The target is chorismate mutase from Methylobacterium. Its binding site here is a helical surface where acidic and basic side chains lie among small nonpolar patches, and the binder is a nanobody (VHH).

Target sequence: MSQIIVPQQPQDPVAGLVGAQIDALLAELHRKRAELTEQRTGLDRRGPTGDARIDRLNVELGVQISDGLATINQLIEQVETFAIDMTRDLPAA

Starting nanobody: QVQLQESGGGLVQPGGSLRLSCAASGSISSAFDTGWYRQPPGKQREWVATITRRGRIIYADSVKGRFAISRDNAKNTVYLQMNDLKPEDTAVYYCNAFQGDIDSWGQGTQVTVSS

Modelled complex:
Amino acid sequence: MSQIIVPQQPQDPVAGLVGAQIDALLAELHRKRAELTEQRTGLDRRGPTGDARIDRLNVELGVQISDGLATINQLIEQVETFAIDMTRDLPAA
Amino acid sequence: QVQLQESGGGLVQPGGSLRLSCAASGSISSAFDTGWYRQPPGKQREWVATITRRGRIIYADSVKGRFAISRDNAKNTVYLQMNDLKPEDTAVYYCNAFQGDIDSWGQGTQVTVSS
Repeated sequence: MSQIIVPQQPQDPVAGLVGAQIDALLAELHRKRAELTEQRTGLDRRGPTGDARIDRLNVELGVQISDGLATINQLIEQVETFAIDMTRDLPAA
Repeated sequence: QVQLQESGGGLVQPGGSLRLSCAASGSISSAFDTGWYRQPPGKQREWVATITRRGRIIYADSVKGRFAISRDNAKNTVYLQMNDLKPEDTAVYYCNAFQGDIDSWGQGTQVTVSS
């Protein structure tokens, strides 16, 4: 596990490894956000079916997708805040 | 919600370059994560790149090293510089912005990479 020892963004080698891990996590979160956004688009495109029970289930699914998006957005914000705090709290080399 | 409009798409040969622009109706620098998505023919829309409201830049693996996202806060515009284009980059490209749970999308601009 030596390929990411060289700093790429932060000036501290430990911060460089953490920065690469943060970038990978953010990329994964953004990819998941895209997947949920596409699911919402697909559900919205379907529209009402005329069956009250199916339409109620589609509303519930829409709520679940929206809750998932809110969670992903909160995680993105937390990871970005952590990344900023890590940079500010590290001693200068 | 912010209004977004993409431009700069077109037909280009493999190995060529294009620069996409996304003009926003209001300030996007500190309130929004802004990014680019694309929808290849017959496929679901997929994430390409993001510049966050705090300025961090993140790319999907498939475009890393070839595409560069940037933002001009004075012009409220997000750019996607696309270099070394390949046929698999053919798609409708969408600009988007997230403010919390609210997302805004442009109408899309077609990029076609073909010899």

All structures here are computed rather than measured, so read every effect on binding as a prediction. Numbering runs sequentially along each chain and follows no antibody scheme.

At the start, the nanobody's CDR2 loop faces target D23, H30, E77 and E80, CDR3 reaches target R33, R40 and N73, and the framework also rests against the site. Each candidate is compared with the parent sequence, the best design so far.

## Candidate 1

T52K+R53W+R56D, in CDR2, is predicted to bind far worse. In the parent sequence, T52 hydrogen-bonds to target E80, while R53 and R56 form salt bridges with target E77 and D23. The candidate cannot be placed reliably. Losing these bridges and putting an acid near target D23 are plausible causes, but their effects cannot be separated.

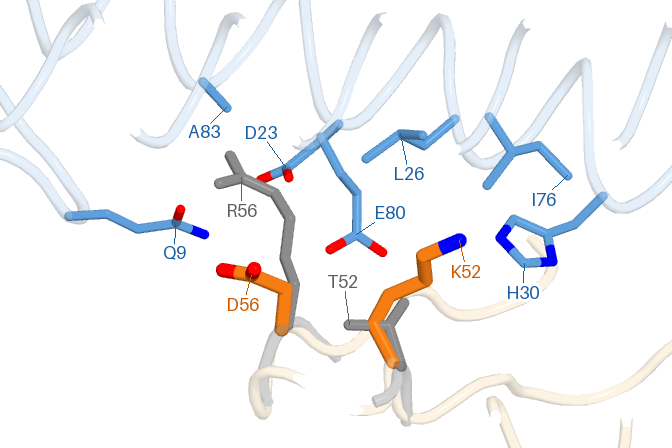
R56D and T52K laid onto the earlier pose near target D23, H30 and E80, with old side chains gray, new ones orange and target residues blue. Dashes in these pictures mark polar contacts in a single prediction; a bond that most other predictions lack is treated as absent in the text.

## Candidate 2

With G100S in CDR3, the modelled interface deteriorates. The backbone hydrogen bond to target N73 survives, but its neighbors rearrange: binder F98 gains packing against target L69 and N73, and binder D101 trades target A70 for a backbone hydrogen bond to target R40. These changes do not clearly explain the decline.

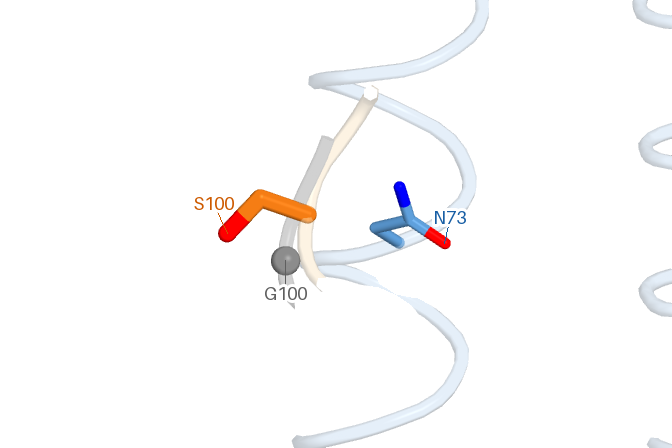
G100S beside target N73.

## Candidate 3

R53K+R54L+G100Q leaves predicted binding about the same, so the parent sequence stays. Lysine preserves the salt bridge from position 53 to target E77. L54 loses its bridge to that glutamate but still lies against target E80 and I84, and Q100 keeps the backbone bond to target N73. Retaining most interactions may be why the combination is tolerated.

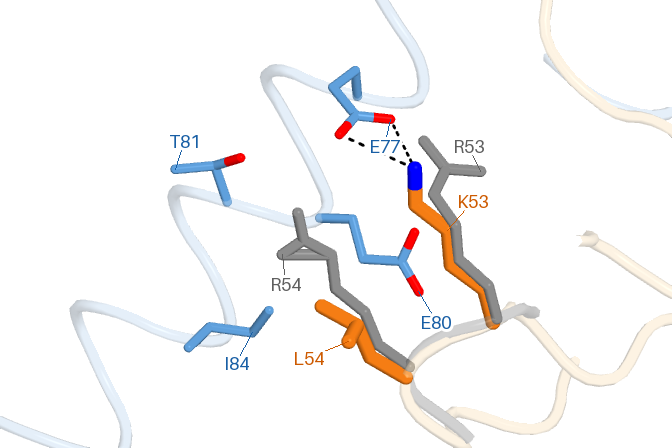
R54L and R53K with target E77, E80, T81 and I84.

## Candidate 4

A31L+T52S+Q99R underperforms severely in silico. Binder A31 in CDR1 and Q99 in CDR3 have no stable target contact beforehand, whereas T52 bonds to target E80. No dependable binding geometry emerges, so the loss cannot be traced to one replacement.

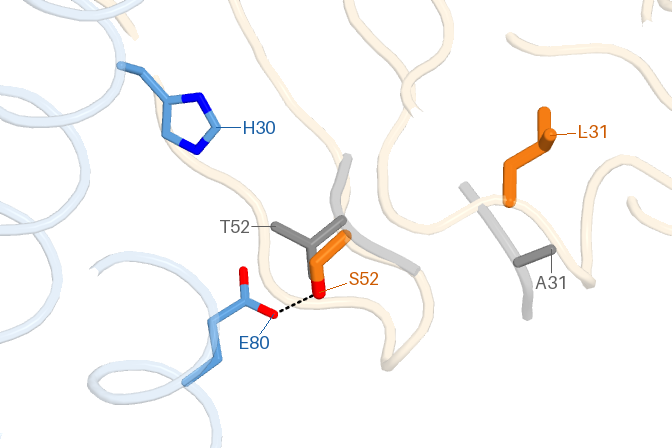
T52S and A31L with target H30 and E80.

## Candidate 5

D103Y, in CDR3, is expected to leave affinity essentially unchanged and is not kept. Aspartate forms a salt bridge with target R40, while tyrosine lies against target T37 and R40 and hydrogen-bonds to target T41. The ring and its hydroxyl appear to compensate for the lost charge pair.

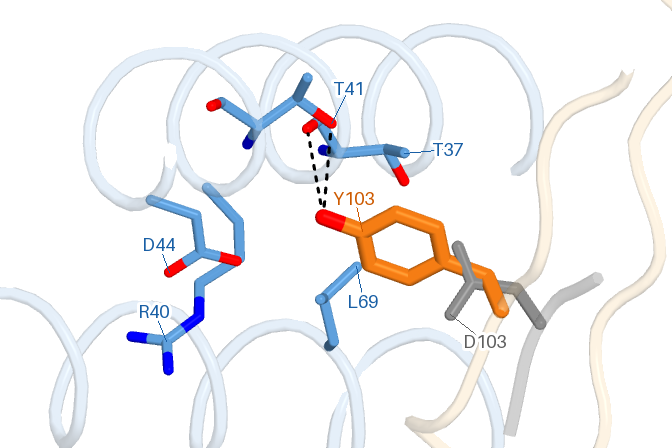
D103Y among target T37, R40 and T41.

## Candidate 6

T34V+Q99N+I102E is predicted to bind worse. None of these CDR1 and CDR3 positions consistently touches the target in the parent sequence, and the candidate's placement is uncertain. An effect on loop shape is possible, but the contacts offer no explanation.

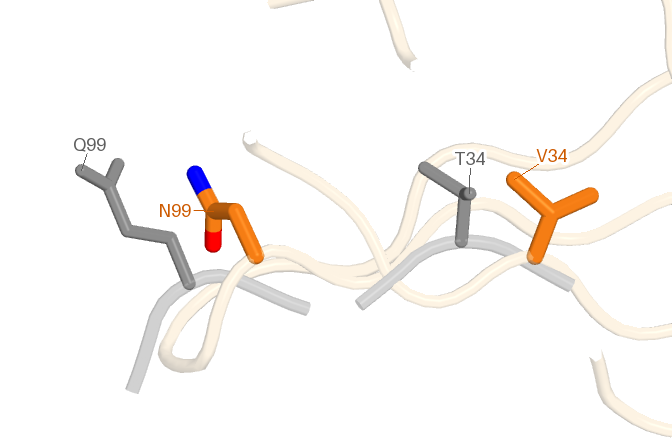
T34V and Q99N, with no target residue near enough to draw.

## Candidate 7

F98P, in CDR3, is expected to reduce affinity. Proline still touches target R33, as phenylalanine does, but binder G100 loses its backbone bond to target N73 and binder D101 leaves target A70. Proline restricts the backbone, which may displace the residues that follow it.

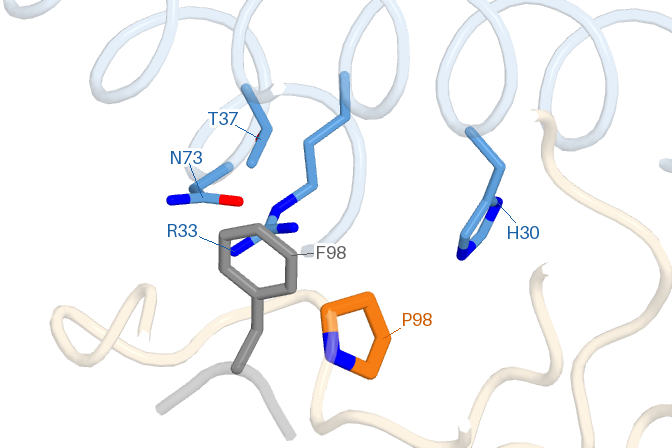
F98P with target H30, R33, T37 and N73.

## Candidate 8

With T52S alone, the modelled interface improves, and this becomes the parent sequence. Serine keeps the hydrogen bond to target E80, while both it and binder R54 cease to pack against that residue. Dropping threonine's methyl group may ease the fit around the glutamate. The loss in candidate 4 therefore seems to involve its other replacements.

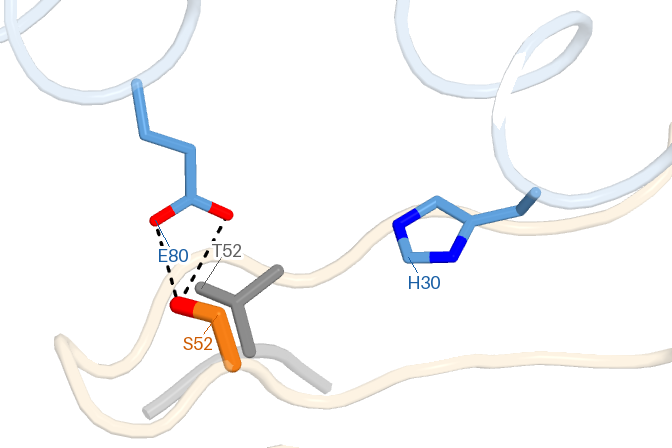
T52S near target H30 and E80.

## Candidate 9

R53Q is predicted to bind far worse. Neutral glutamine cannot reproduce arginine's salt bridge to target E77, and the nanobody no longer settles convincingly on the site. Since lysine is tolerated in candidate 3, positive charge is probably what this CDR2 position needs.

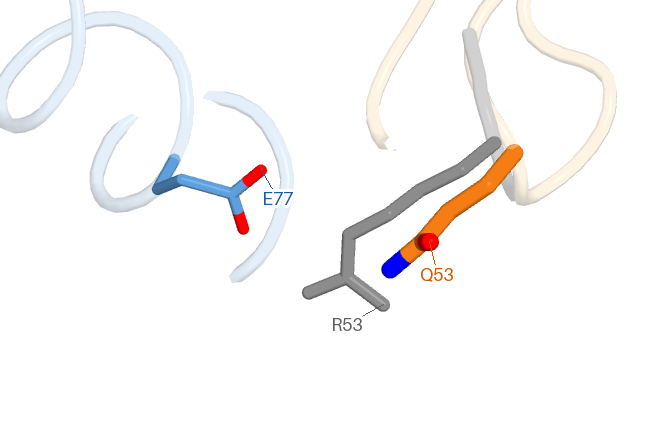
R53Q laid onto the earlier pose beside target E77.

## Candidate 10

R54T underperforms in silico. In the current parent sequence, R54 bridges to target E77 and E80 and touches target I84, and threonine retains only the I84 contact. Leucine in candidate 3 also lacks charge but packs against target E80 as well, so threonine may be too short to offset the lost bridges.

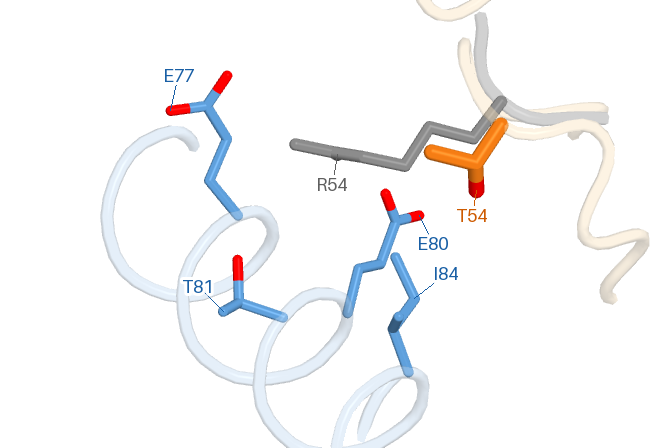
R54T with target E77, E80, T81 and I84.

## Candidate 11

T50D, in CDR2, is expected to enhance affinity and is carried forward. At this stage threonine only rests against target H30, whereas aspartate also hydrogen-bonds to it. A carboxylate is a good acceptor for a histidine NH, and that benefit apparently outweighs its proximity to the negative target E80.

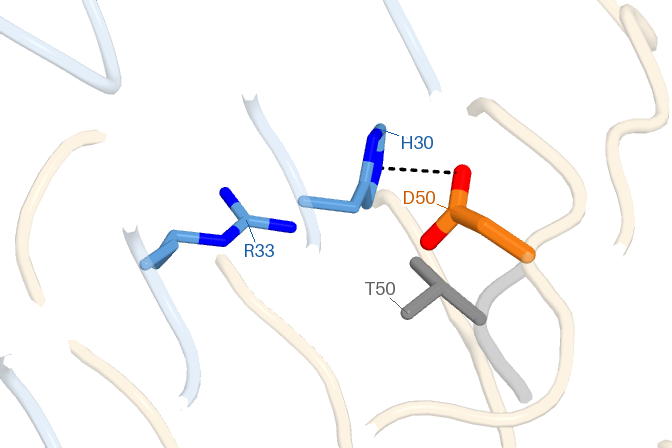
T50D near target H30 and R33.

## Candidate 12

R56A+D101N+D103E outperforms the parent sequence in silico and takes its place. A56 gives up the salt bridge to target D23 and only grazes it. N101 preserves the contacts with target A70 and N73, and E103 keeps the bridge to target R40.

The nanobody also shifts. Its CDR1 residue D33 gains packing with target H30 and a salt bridge with target R33, though it nears the like-charged target E80. Framework Y37 and R45 lose their contacts with target A34 and E38. The gain may come from this repositioning, and no single replacement can be credited.

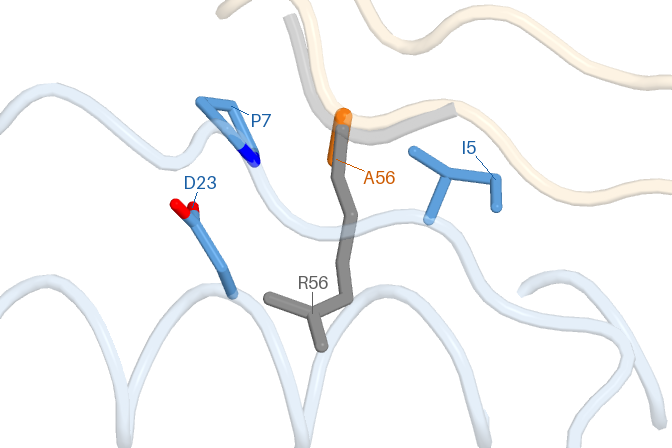
R56A near target I5, P7 and D23, with the old binder laid onto the new pose.

## Candidate 13

The modelled interface deteriorates with G100P. In the shifted pose, the glycine backbone hydrogen-bonds to target E77, but proline merely touches it. Binder F98 and N101 also lose contacts with target N73. Proline's rigidity and lack of a backbone NH are likely reasons, although neither accounts for the earlier serine result.

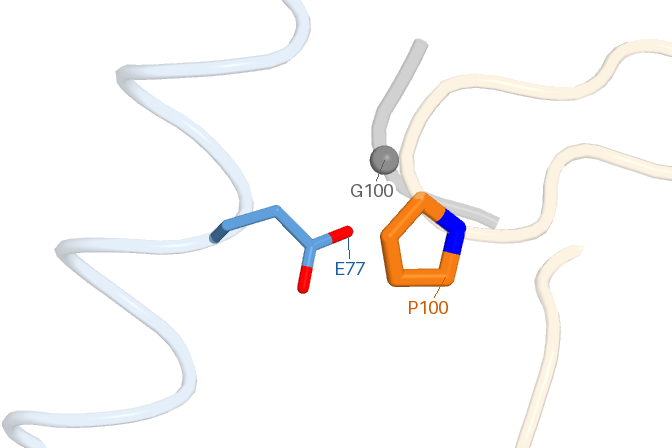
G100P beside target E77.

## Candidate 14

S52T+I58S+E103Q performs about the same in silico and is not adopted. T52 packs against target H30, which serine only brushes. S58 loses isoleucine's contacts with target A27 and H30, and Q103 loses the salt bridge to target R40. Meanwhile, binder R54 exchanges a bridge with target D23 for one with target E80. Gains and losses may be cancelling.

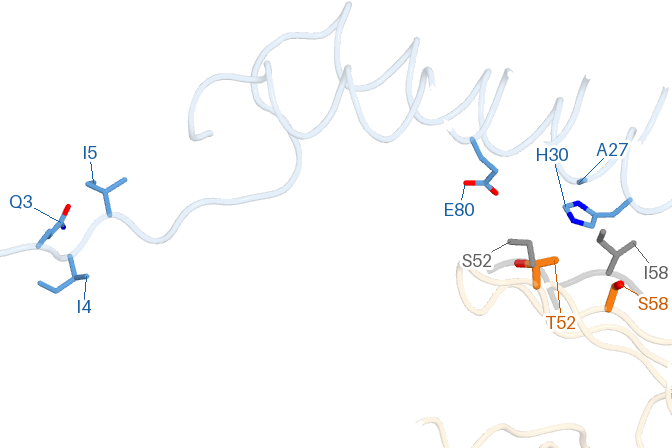
I58S and S52T with target I5, A27, H30 and E80.

## Candidate 15

I57K, in CDR2, is predicted to bind better and joins the parent sequence. Neither isoleucine nor lysine makes a lasting target contact, so direct interactions do not explain the gain. Lysine may simply suit an exposed position better.

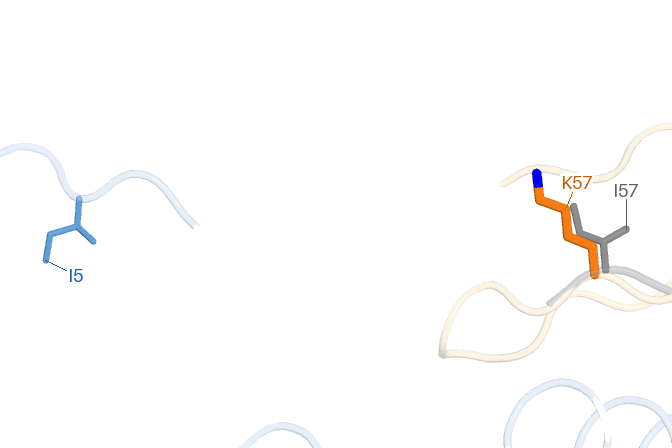
I57K with target I5.

## Candidate 16

Y59Q makes no appreciable difference to predicted binding, and tyrosine stays. The backbone hydrogen bond from this CDR2 position to target R31 fades to a marginal contact. Elsewhere, binder R53 gains a bridge to target E80 and binder K64 is no longer close to the like-charged target R31, which may compensate.

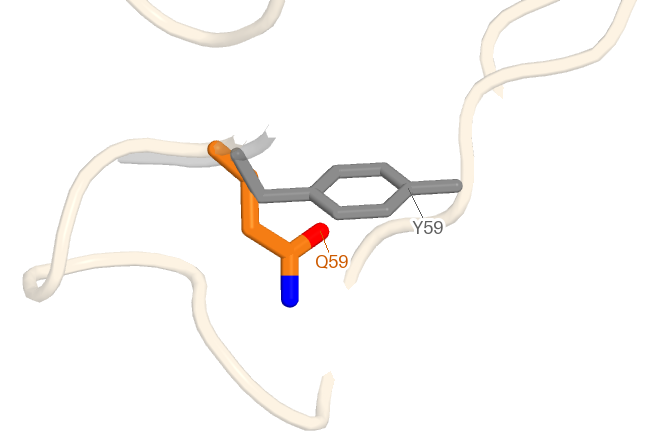
Y59Q, with no target residue within drawing range.

## Candidate 17

I58T is expected to reduce affinity. Isoleucine covers target A27, H30 and R31, while the smaller, more polar threonine loses H30. Reduced nonpolar packing is a possible cause. However, serine is tolerated here alongside other replacements in candidate 14, so the cost seems to depend on context.

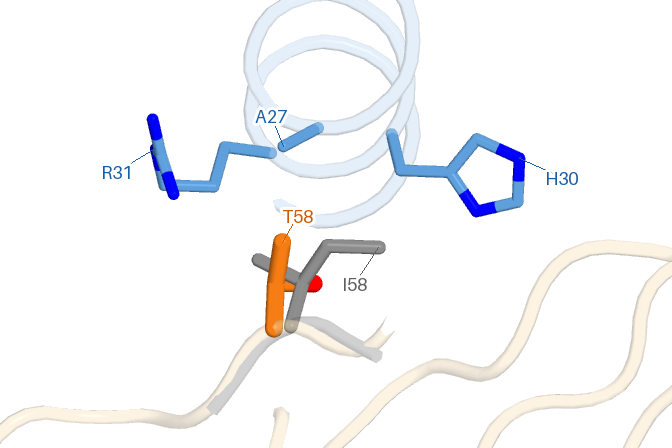
I58T beside target A27, H30 and R31.

## Candidate 18

F98E underperforms in silico. Glutamate adds a salt bridge to target R33 but loses phenylalanine's packing against target N73. Binder N101 also lets go of target A70 and N73, and framework W47 of target E38. As with F98P, removing the ring appears to unsettle CDR3, at a cost the new charge pair does not repay.

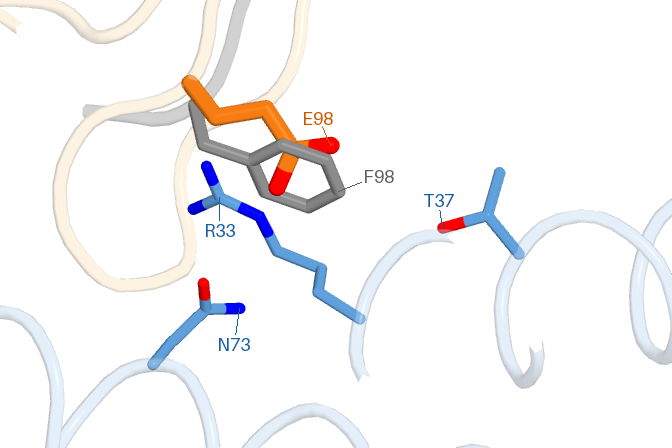
F98E with target R33, T37 and N73.

## The resulting design

The best design overall is candidate 15, which carries T50D+T52S+R56A+I57K+D101N+D103E. It is predicted to bind far better than the starting nanobody, and its interface is modelled with confidence.

Final nanobody: QVQLQESGGGLVQPGGSLRLSCAASGSISSAFDTGWYRQPPGKQREWVADISRRGAKIYADSVKGRFAISRDNAKNTVYLQMNDLKPEDTAVYYCNAFQGNIESWGQGTQVTVSS

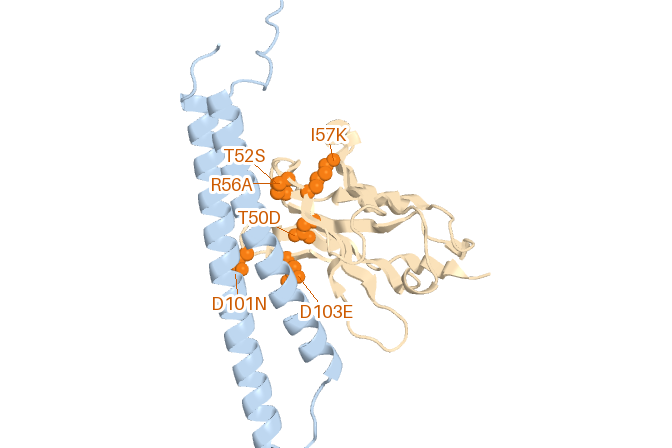
The final complex, with the target pale blue, the binder pale orange and side chains that differ from the start shown as orange spheres.

## What the predictions favor

In CDR2, the predictions favor a positive side chain at 53 facing target E77, aspartate at 50 bonding to target H30, and a small serine at 52. Position 54 seems to need enough reach to meet target E80, and isoleucine at 58 supplies nonpolar cover over target A27, H30 and R31. Lysine is preferred to isoleucine at 57, without a clear structural reason.

In CDR3, they favor an aromatic ring at 98 against target R33 and N73, glycine at 100 with its backbone bonded to target E77, and a polar side chain at 101 bonding to target N73. Position 103 is more permissive. Binder D33 pairs with target R33, and framework Y37, Q44, R45, W47 and W105 lie along the target helix from R31 to G42, although no candidate tests these binder positions.

The models argue against removing the charge at binder position 53, placing proline at 98 or 100, or shrinking 54 or 58 to threonine. They also disfavor gaining a salt bridge at 98 at the expense of the packing and hydrogen bonding around it.